Interviewer: How does an antibody grip a surface where charged side chains lie among hydrophobic ones, across both helices and strands? That is the problem posed by this site on a DUF3301 domain-containing protein from Alteromonadaceae.

The target sequence is: MLWGTLWLLLAFAVIAHFWTLRGISERAFTLANQYCDKHNLQFISLARIKTRPAWSRGKLTWYNEYAFEFSGNGEDASIGHLILIGHQLKDIAMPAYRI

The starting antibody Fv is: VH: EVQLVQSGAEVKKPGASVKVSCKASGYTFTDYDMYWVRQAPGQGLEWIGEIVPENGETNFNEKFKSRATLTVDTSTSTAYLELSSLRSEDTAVYYCARLIGKSYWGQGTLVTVSS VL: DIQMTQSPSSLSASVGDRVTITCKASQNVDSLFAWFQQKPGKAPKGLIRSNGTLQSGVPSRFSGSGSGTDFTLTISSLQPEDFATYYCQQYYDDLYTFGQGTKVEIK

Designer: It has to bury nonpolar surface while finding partners for the polar groups it takes out of water. Every structure and binding effect we discuss comes from a computational prediction, with no laboratory measurement behind it. Binder residues carry HC or LC, for heavy or light chain, and all others belong to the target. Numbering runs sequentially along each chain.

Interviewer: The first trial is LC D93E, in CDR-L3. What happens?

Designer: Predicted binding is essentially unchanged. The longer glutamate keeps the backbone hydrogen bond to the target's Lys90 but loses the salt bridge with Arg52, which suggests that bridge is dispensable. The starting design remains the incumbent, the best so far, on which the next trial builds.

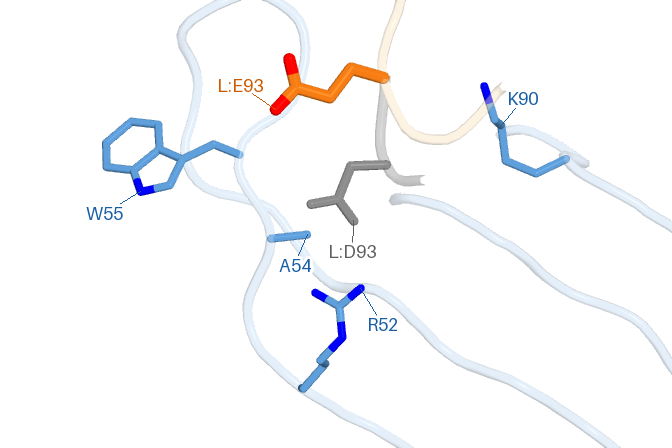
LC D93E is shown near target Arg52 and Lys90, with the old side chain gray, the new one orange and target residues blue. Only one of the repeated predictions is pictured each time, with dashes for its possible hydrogen bonds; a bond that most other predictions lack is treated as absent in the text.

Interviewer: What about HC I100T, in CDR-H3?

Designer: It makes no appreciable difference to predicted binding. Threonine is smaller and more polar than isoleucine, but shares its branched shape and rests against the same strand residues, Leu89, Lys90 and Asp91. Isoleucine stays.

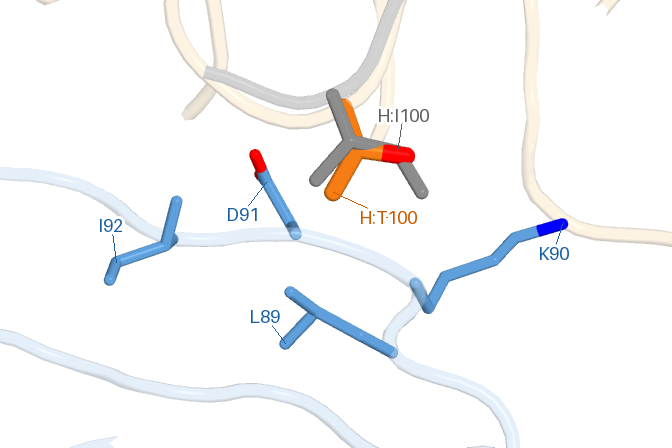
HC I100T is shown beside target Leu89, Lys90 and Asp91.

Interviewer: Suppose HC K102D, in CDR-H3, accompanies LC D93E.

Designer: The pair is predicted to strengthen binding, and both are carried forward. HC Lys102 has no stable partner, whereas aspartate hydrogen-bonds to His39 and, through its backbone, to Tyr35 on the target helix. LC Thr53 also gains contact with Ala93, while LC Tyr92 leaves Arg52. Since LC D93E alone is neutral, the new hold on the helix is the likelier cause.

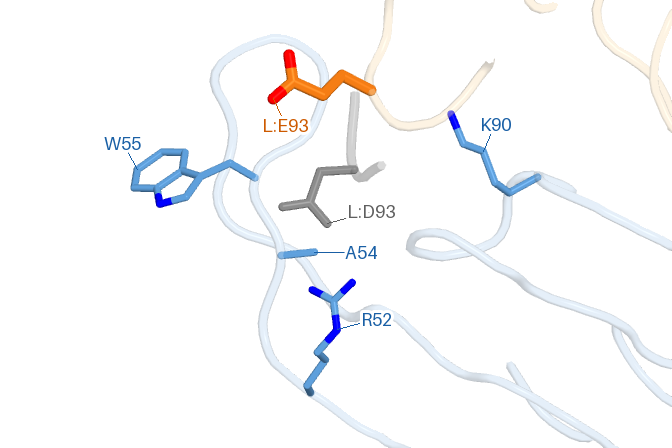
LC D93E is shown with target Arg52, Trp55 and Lys90.

Interviewer: How do HC E57D in CDR-H2 and LC D94S in CDR-L3 fare together?

Designer: Predicted binding is weaker, so neither is kept. The shorter HC Asp57 loses the salt bridge to Lys59 and only grazes the target's Arg57. LC Ser94 gives up a hydrogen bond to that arginine's backbone. Both changes seem to loosen the grip around this loop, and their effects cannot be separated.

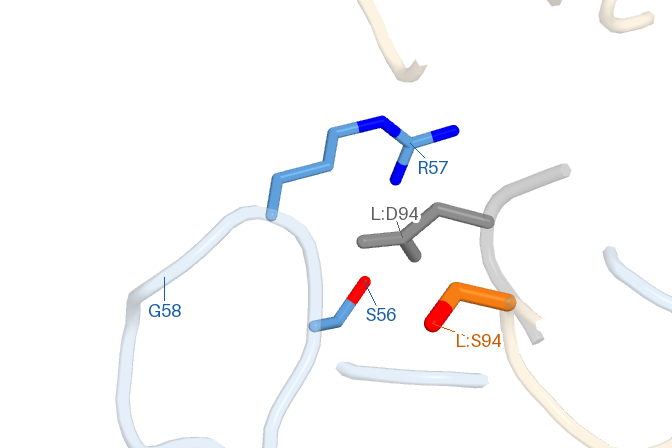
LC D94S is shown beside target Ser56, Arg57 and Gly58.

Interviewer: And HC D31Y in CDR-H1 with LC Y92W in CDR-L3?

Designer: Predicted binding stays level, and the incumbent stands. HC Tyr31 lies against Thr30, Leu31 and Gln34 but forfeits aspartate's salt bridge with Arg27, plausibly an even trade. LC Trp92, like the tyrosine it replaces, hardly reaches the target.

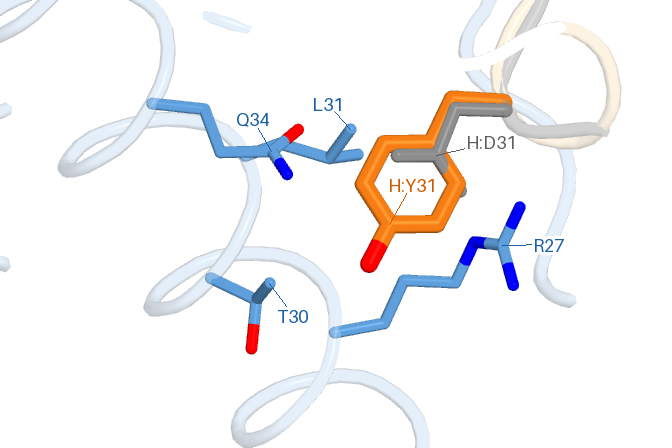
HC D31Y is shown with target Arg27, Thr30, Leu31 and Gln34.

Interviewer: What does LC L32F do in CDR-L1?

Designer: It is predicted to stabilize the complex and joins the incumbent. Leucine contacts Asp91, while phenylalanine spans Ile83, Lys90 and Asp91. The broad ring probably suits the nonpolar surface formed by isoleucine and the lysine's carbon chain. New hydrogen bonds appear elsewhere, including LC Ser50 to the Ile92 backbone, although LC Arg49 loses its salt bridge with Asp91.

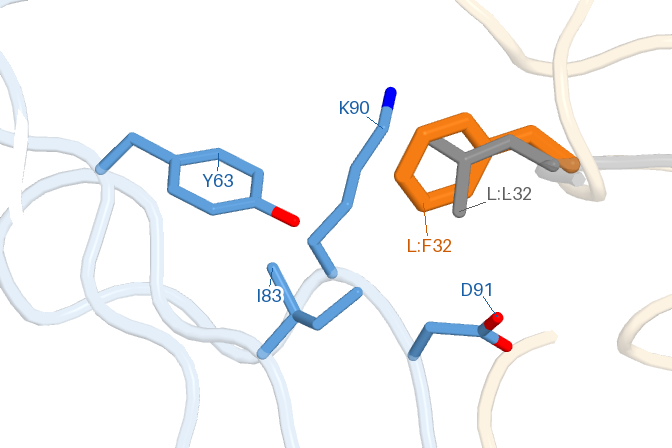
LC L32F is shown among target Tyr63, Ile83, Lys90 and Asp91.

Interviewer: What follows from LC S56E, in CDR-L2?

Designer: Predicted binding is stronger, making this the new incumbent. Serine only brushes His39, but glutamate lies against it and forms a hydrogen bond. Its extra length apparently brings an acceptor within reach of the histidine ring.

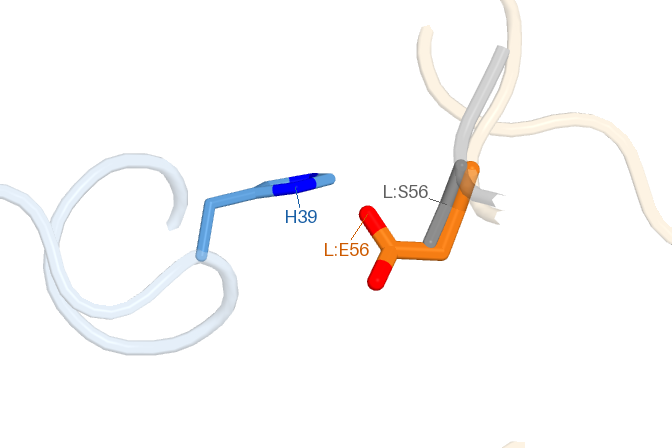
LC S56E is shown next to target His39.

Interviewer: Does HC G101S, in CDR-H3, change anything?

Designer: The complex is predicted to be about as stable as before. Serine settles against Ile92, which glycine scarcely meets, but so small an addition seems to count for little. Glycine remains.

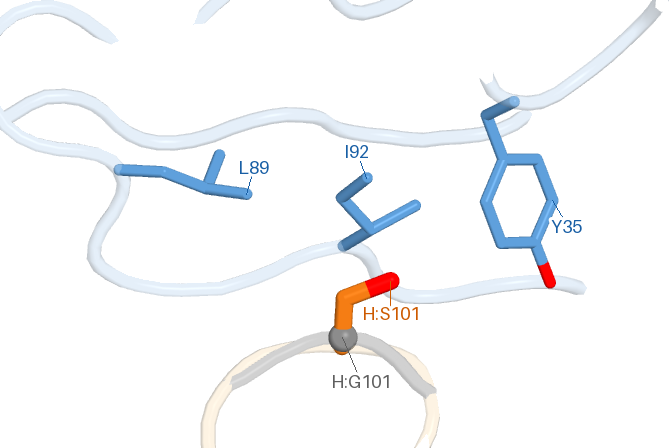
HC G101S is shown with target Tyr35, Leu89 and Ile92.

Interviewer: Take HC V52L in CDR-H2 together with LC S31K in CDR-L1.

Designer: Predicted binding holds steady, and neither is adopted. HC Leu52 exchanges valine's contact with Gln88 for His87, and LC Lys31 only skims Glu65, Ile83 and Asp91. HC Glu54 gains a hydrogen bond to His87 but loses its salt bridge with Arg27. Contacts seem to be redistributed without net gain.

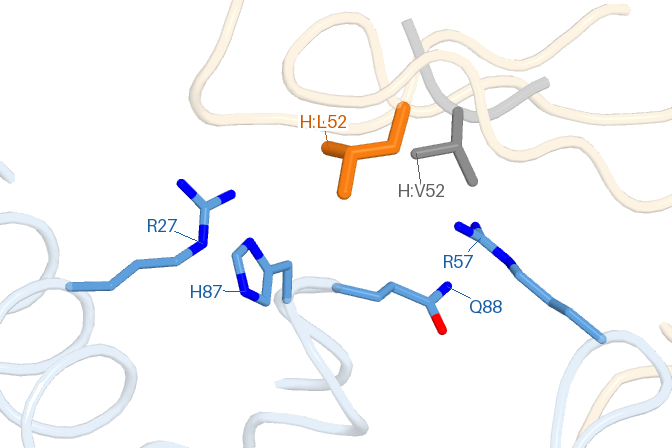
HC V52L is shown near target Arg27, His87 and Gln88.

Interviewer: How about HC I100Y?

Designer: That substitution is predicted to weaken binding and is dropped. In the incumbent, isoleucine covers Leu89 and Lys90, while tyrosine retains only Lys90. LC Asp94 also loses contacts with Ser56 and Arg57. The large ring may fit this strand less well than a compact side chain does.

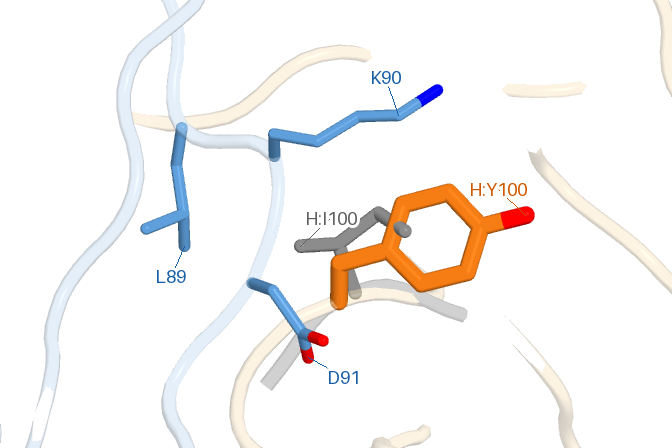
HC I100Y is shown beside target Leu89, Lys90 and Asp91.

Interviewer: What comes of HC D31I with HC E50W, in CDR-H2?

Designer: Predicted binding is much weaker, so the incumbent stays. HC Ile31 keeps Leu31 and adds Gln34. HC Trp50 lies against Arg57 and Gln88 but cannot replace glutamate's salt bridge to Arg57. The binder shifts, and HC Asp33 loses its own bridge to that arginine. Lost charge pairing is the likely problem, though neither substitution is tried alone.

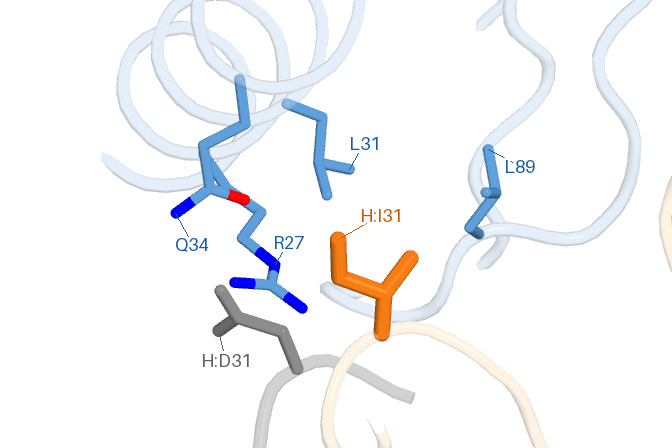
HC D31I is shown with target Arg27, Leu31 and Gln34.

Interviewer: And if HC V52L is combined with HC G101S?

Designer: There is no clear change in predicted binding, and neither is retained. Leucine again moves from Gln88 to His87, with HC Glu54 losing its bridge to Arg27. Serine makes only glancing contact with Tyr35 and Ile92. Gains elsewhere, such as a hydrogen bond from HC Tyr32 to Gln34, may offset the loss.

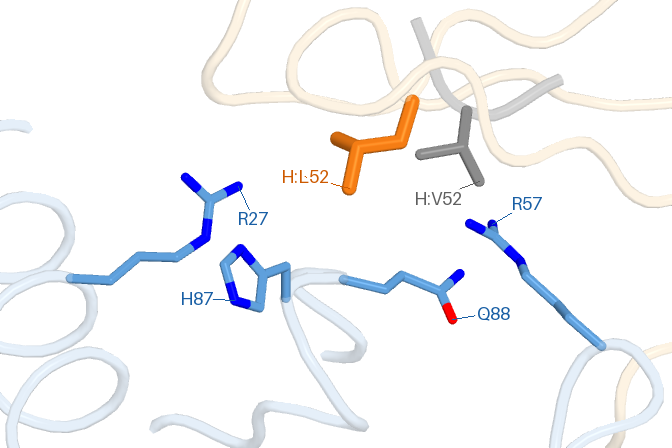
HC V52L is shown among target Arg27, Arg57, His87 and Gln88.

Interviewer: What is the effect of LC D30G, in CDR-L1?

Designer: Predicted binding is about the same. Neither the incumbent's aspartate nor glycine engages the target consistently, so removing the side chain presumably costs little. Aspartate stays.

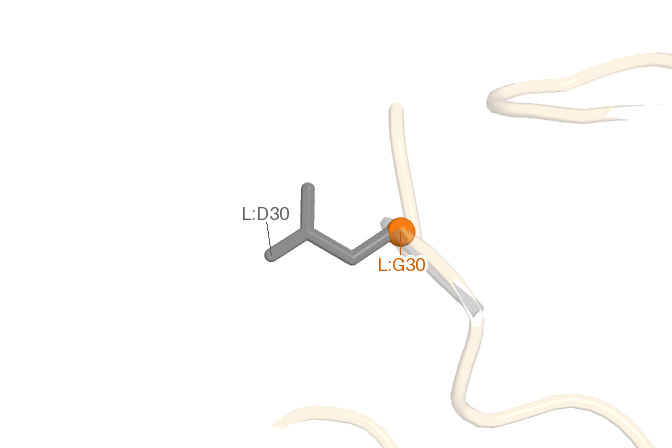
LC D30G is shown with no target residue close enough to draw.

Interviewer: Where does HC V52T leave things?

Designer: Level with the incumbent in predicted binding, so valine remains. Threonine's hydroxyl allows a hydrogen bond to Arg57 in place of valine's packing against Gln88. Other polar contacts form and break, apparently in balance.

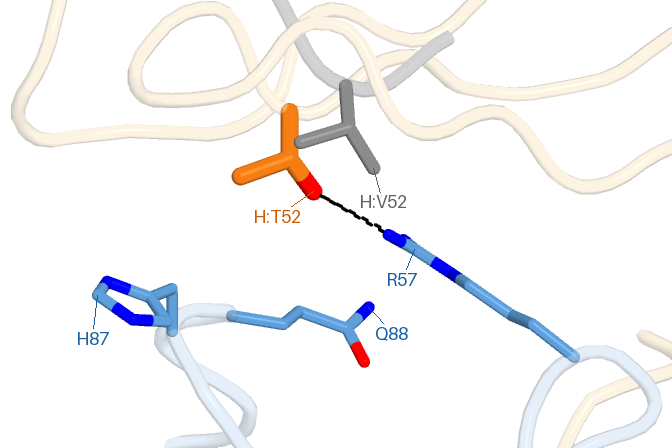
HC V52T is shown near target Arg57, His87 and Gln88.

Interviewer: Consider HC G101R with the framework substitution LC R49K.

Designer: Together they are predicted to destabilize the complex greatly, and both are discarded. LC Arg49 rests on Tyr35 and hydrogen-bonds to it and to the Ile92 backbone, whereas lysine pairs with Asp91. HC Arg101 takes over Tyr35 and Ile92, while HC Asp102 and LC Glu56 each lose contacts with His39. The relocated arginine may disturb the hold on the helix, but either substitution could be responsible.

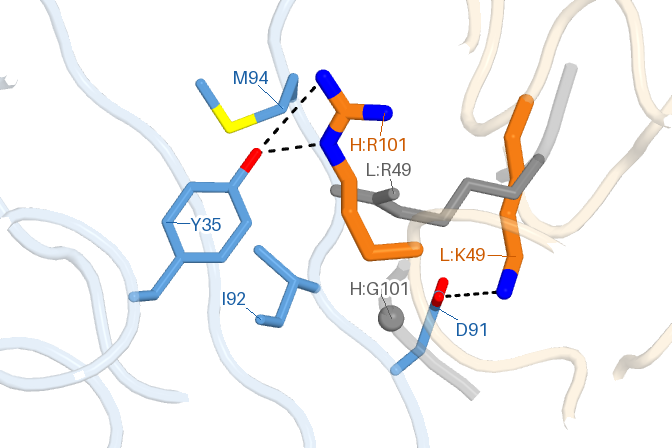
HC G101R and LC R49K are shown with target Tyr35, Asp91 and Ile92.

Interviewer: What about HC I100L with LC Y91F, in CDR-L3?

Designer: Predicted binding is weaker, and the incumbent holds. Leucine still covers Leu89 and Lys90. Phenylalanine keeps the backbone bond to Lys90 but, lacking a hydroxyl, loses tyrosine's hydrogen bond to Asp91. LC Ser50 also lets go of Ile92 and Ala93. The missing hydroxyl is a plausible cause, though leucine's different shape may contribute.

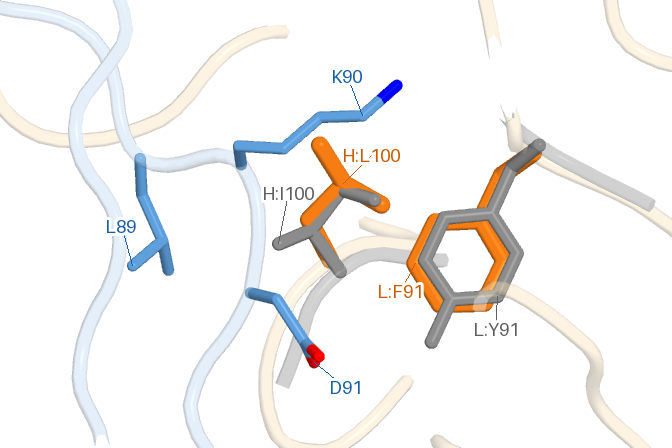
LC Y91F and HC I100L are shown beside target Leu89, Lys90 and Asp91.

Interviewer: How does HC I100T behave alongside LC F32L?

Designer: This pair is predicted to weaken binding sharply and is not kept. Threonine preserves its packing and adds a hydrogen bond to the Leu89 backbone. LC Leu32 merely grazes Tyr63 and Ile83, giving up the ring's broad contact. The earlier single substitutions point to losing phenylalanine as the main cost, although they come from different backgrounds.

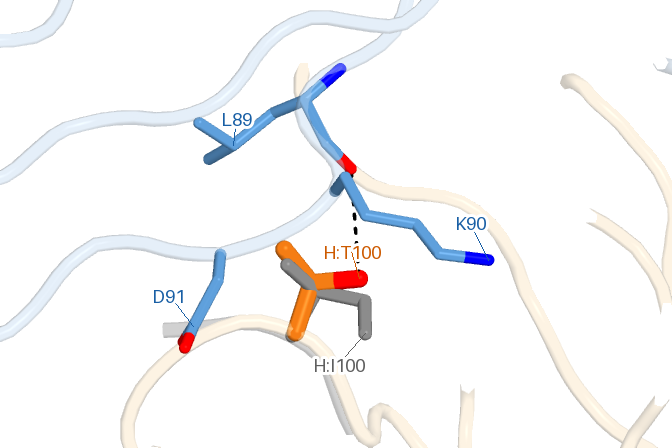
HC I100T is shown against target Leu89, Lys90 and Asp91.

Interviewer: And LC F32M with LC S50I, in CDR-L2?

Designer: They are predicted to destabilize the complex, so neither is adopted. Methionine reaches Tyr63, Ile83 and Lys90 but leaves Asp91. Isoleucine touches Ile83 and Ala93 but lacks serine's hydrogen bonds to Asp91 and the Ile92 backbone. The binder shifts, losing HC contacts with Leu31, Gln88 and Leu89. Nonpolar contact seems a poor replacement for those bonds, though the substitutions are not separated.

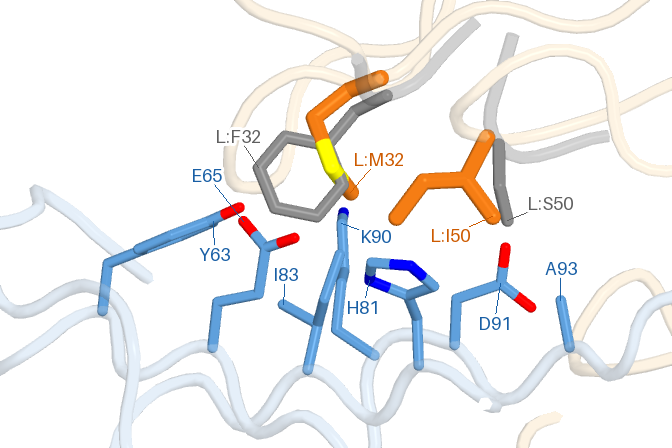
LC S50I and LC F32M are shown near target Tyr63, Ile83, Asp91 and Ala93, with the old binder overlaid on the new pose.

Interviewer: Which design is best overall?

Designer: The one carrying HC K102D, LC L32F, LC S56E and LC D93E. Its predicted binding is far stronger than the starting design's, with moderate confidence in the modelled interface.

Its sequence is: VH: EVQLVQSGAEVKKPGASVKVSCKASGYTFTDYDMYWVRQAPGQGLEWIGEIVPENGETNFNEKFKSRATLTVDTSTSTAYLELSSLRSEDTAVYYCARLIGDSYWGQGTLVTVSS VL: DIQMTQSPSSLSASVGDRVTITCKASQNVDSFFAWFQQKPGKAPKGLIRSNGTLQEGVPSRFSGSGSGTDFTLTISSLQPEDFATYYCQQYYEDLYTFGQGTKVEIK

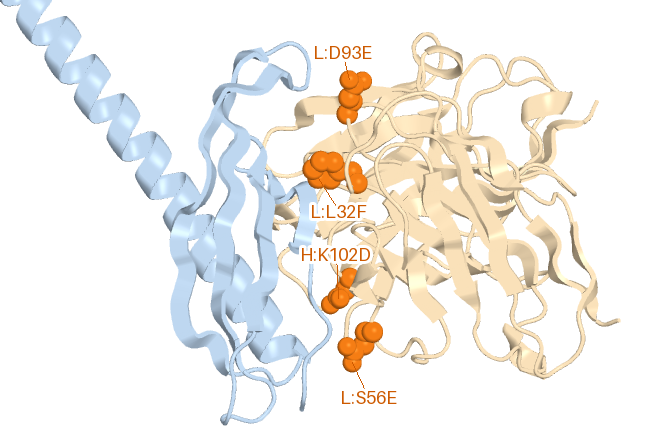
The whole final complex is shown with the target pale blue, the binder pale orange and side chains that differ from the start as orange spheres.

Interviewer: What does this target want from a binder?

Designer: Along the strand from Leu89 to Ala93, the predictions favor fitted packing together with hydrogen bonds. That means an aromatic ring at LC 32, which also reaches Ile83, a compact branched side chain at HC 100, and probably the hydroxyls of LC Ser50 and LC Tyr91.

At the helix, they favor HC Asp102 and LC Glu56 as partners for His39, with LC Arg49 against Tyr35. Around the basic loop, they favor acids: HC Asp33 and HC Glu50 for Arg57, LC Asp94 for its backbone, and HC Glu57 for Lys59.

They argue against tyrosine at HC 100 and returning to leucine at LC 32. Less certainly, because the evidence comes from paired substitutions, they discourage shortening or removing the loop's acidic partners, stripping those hydroxyls, or moving the arginine from LC 49 to HC 101.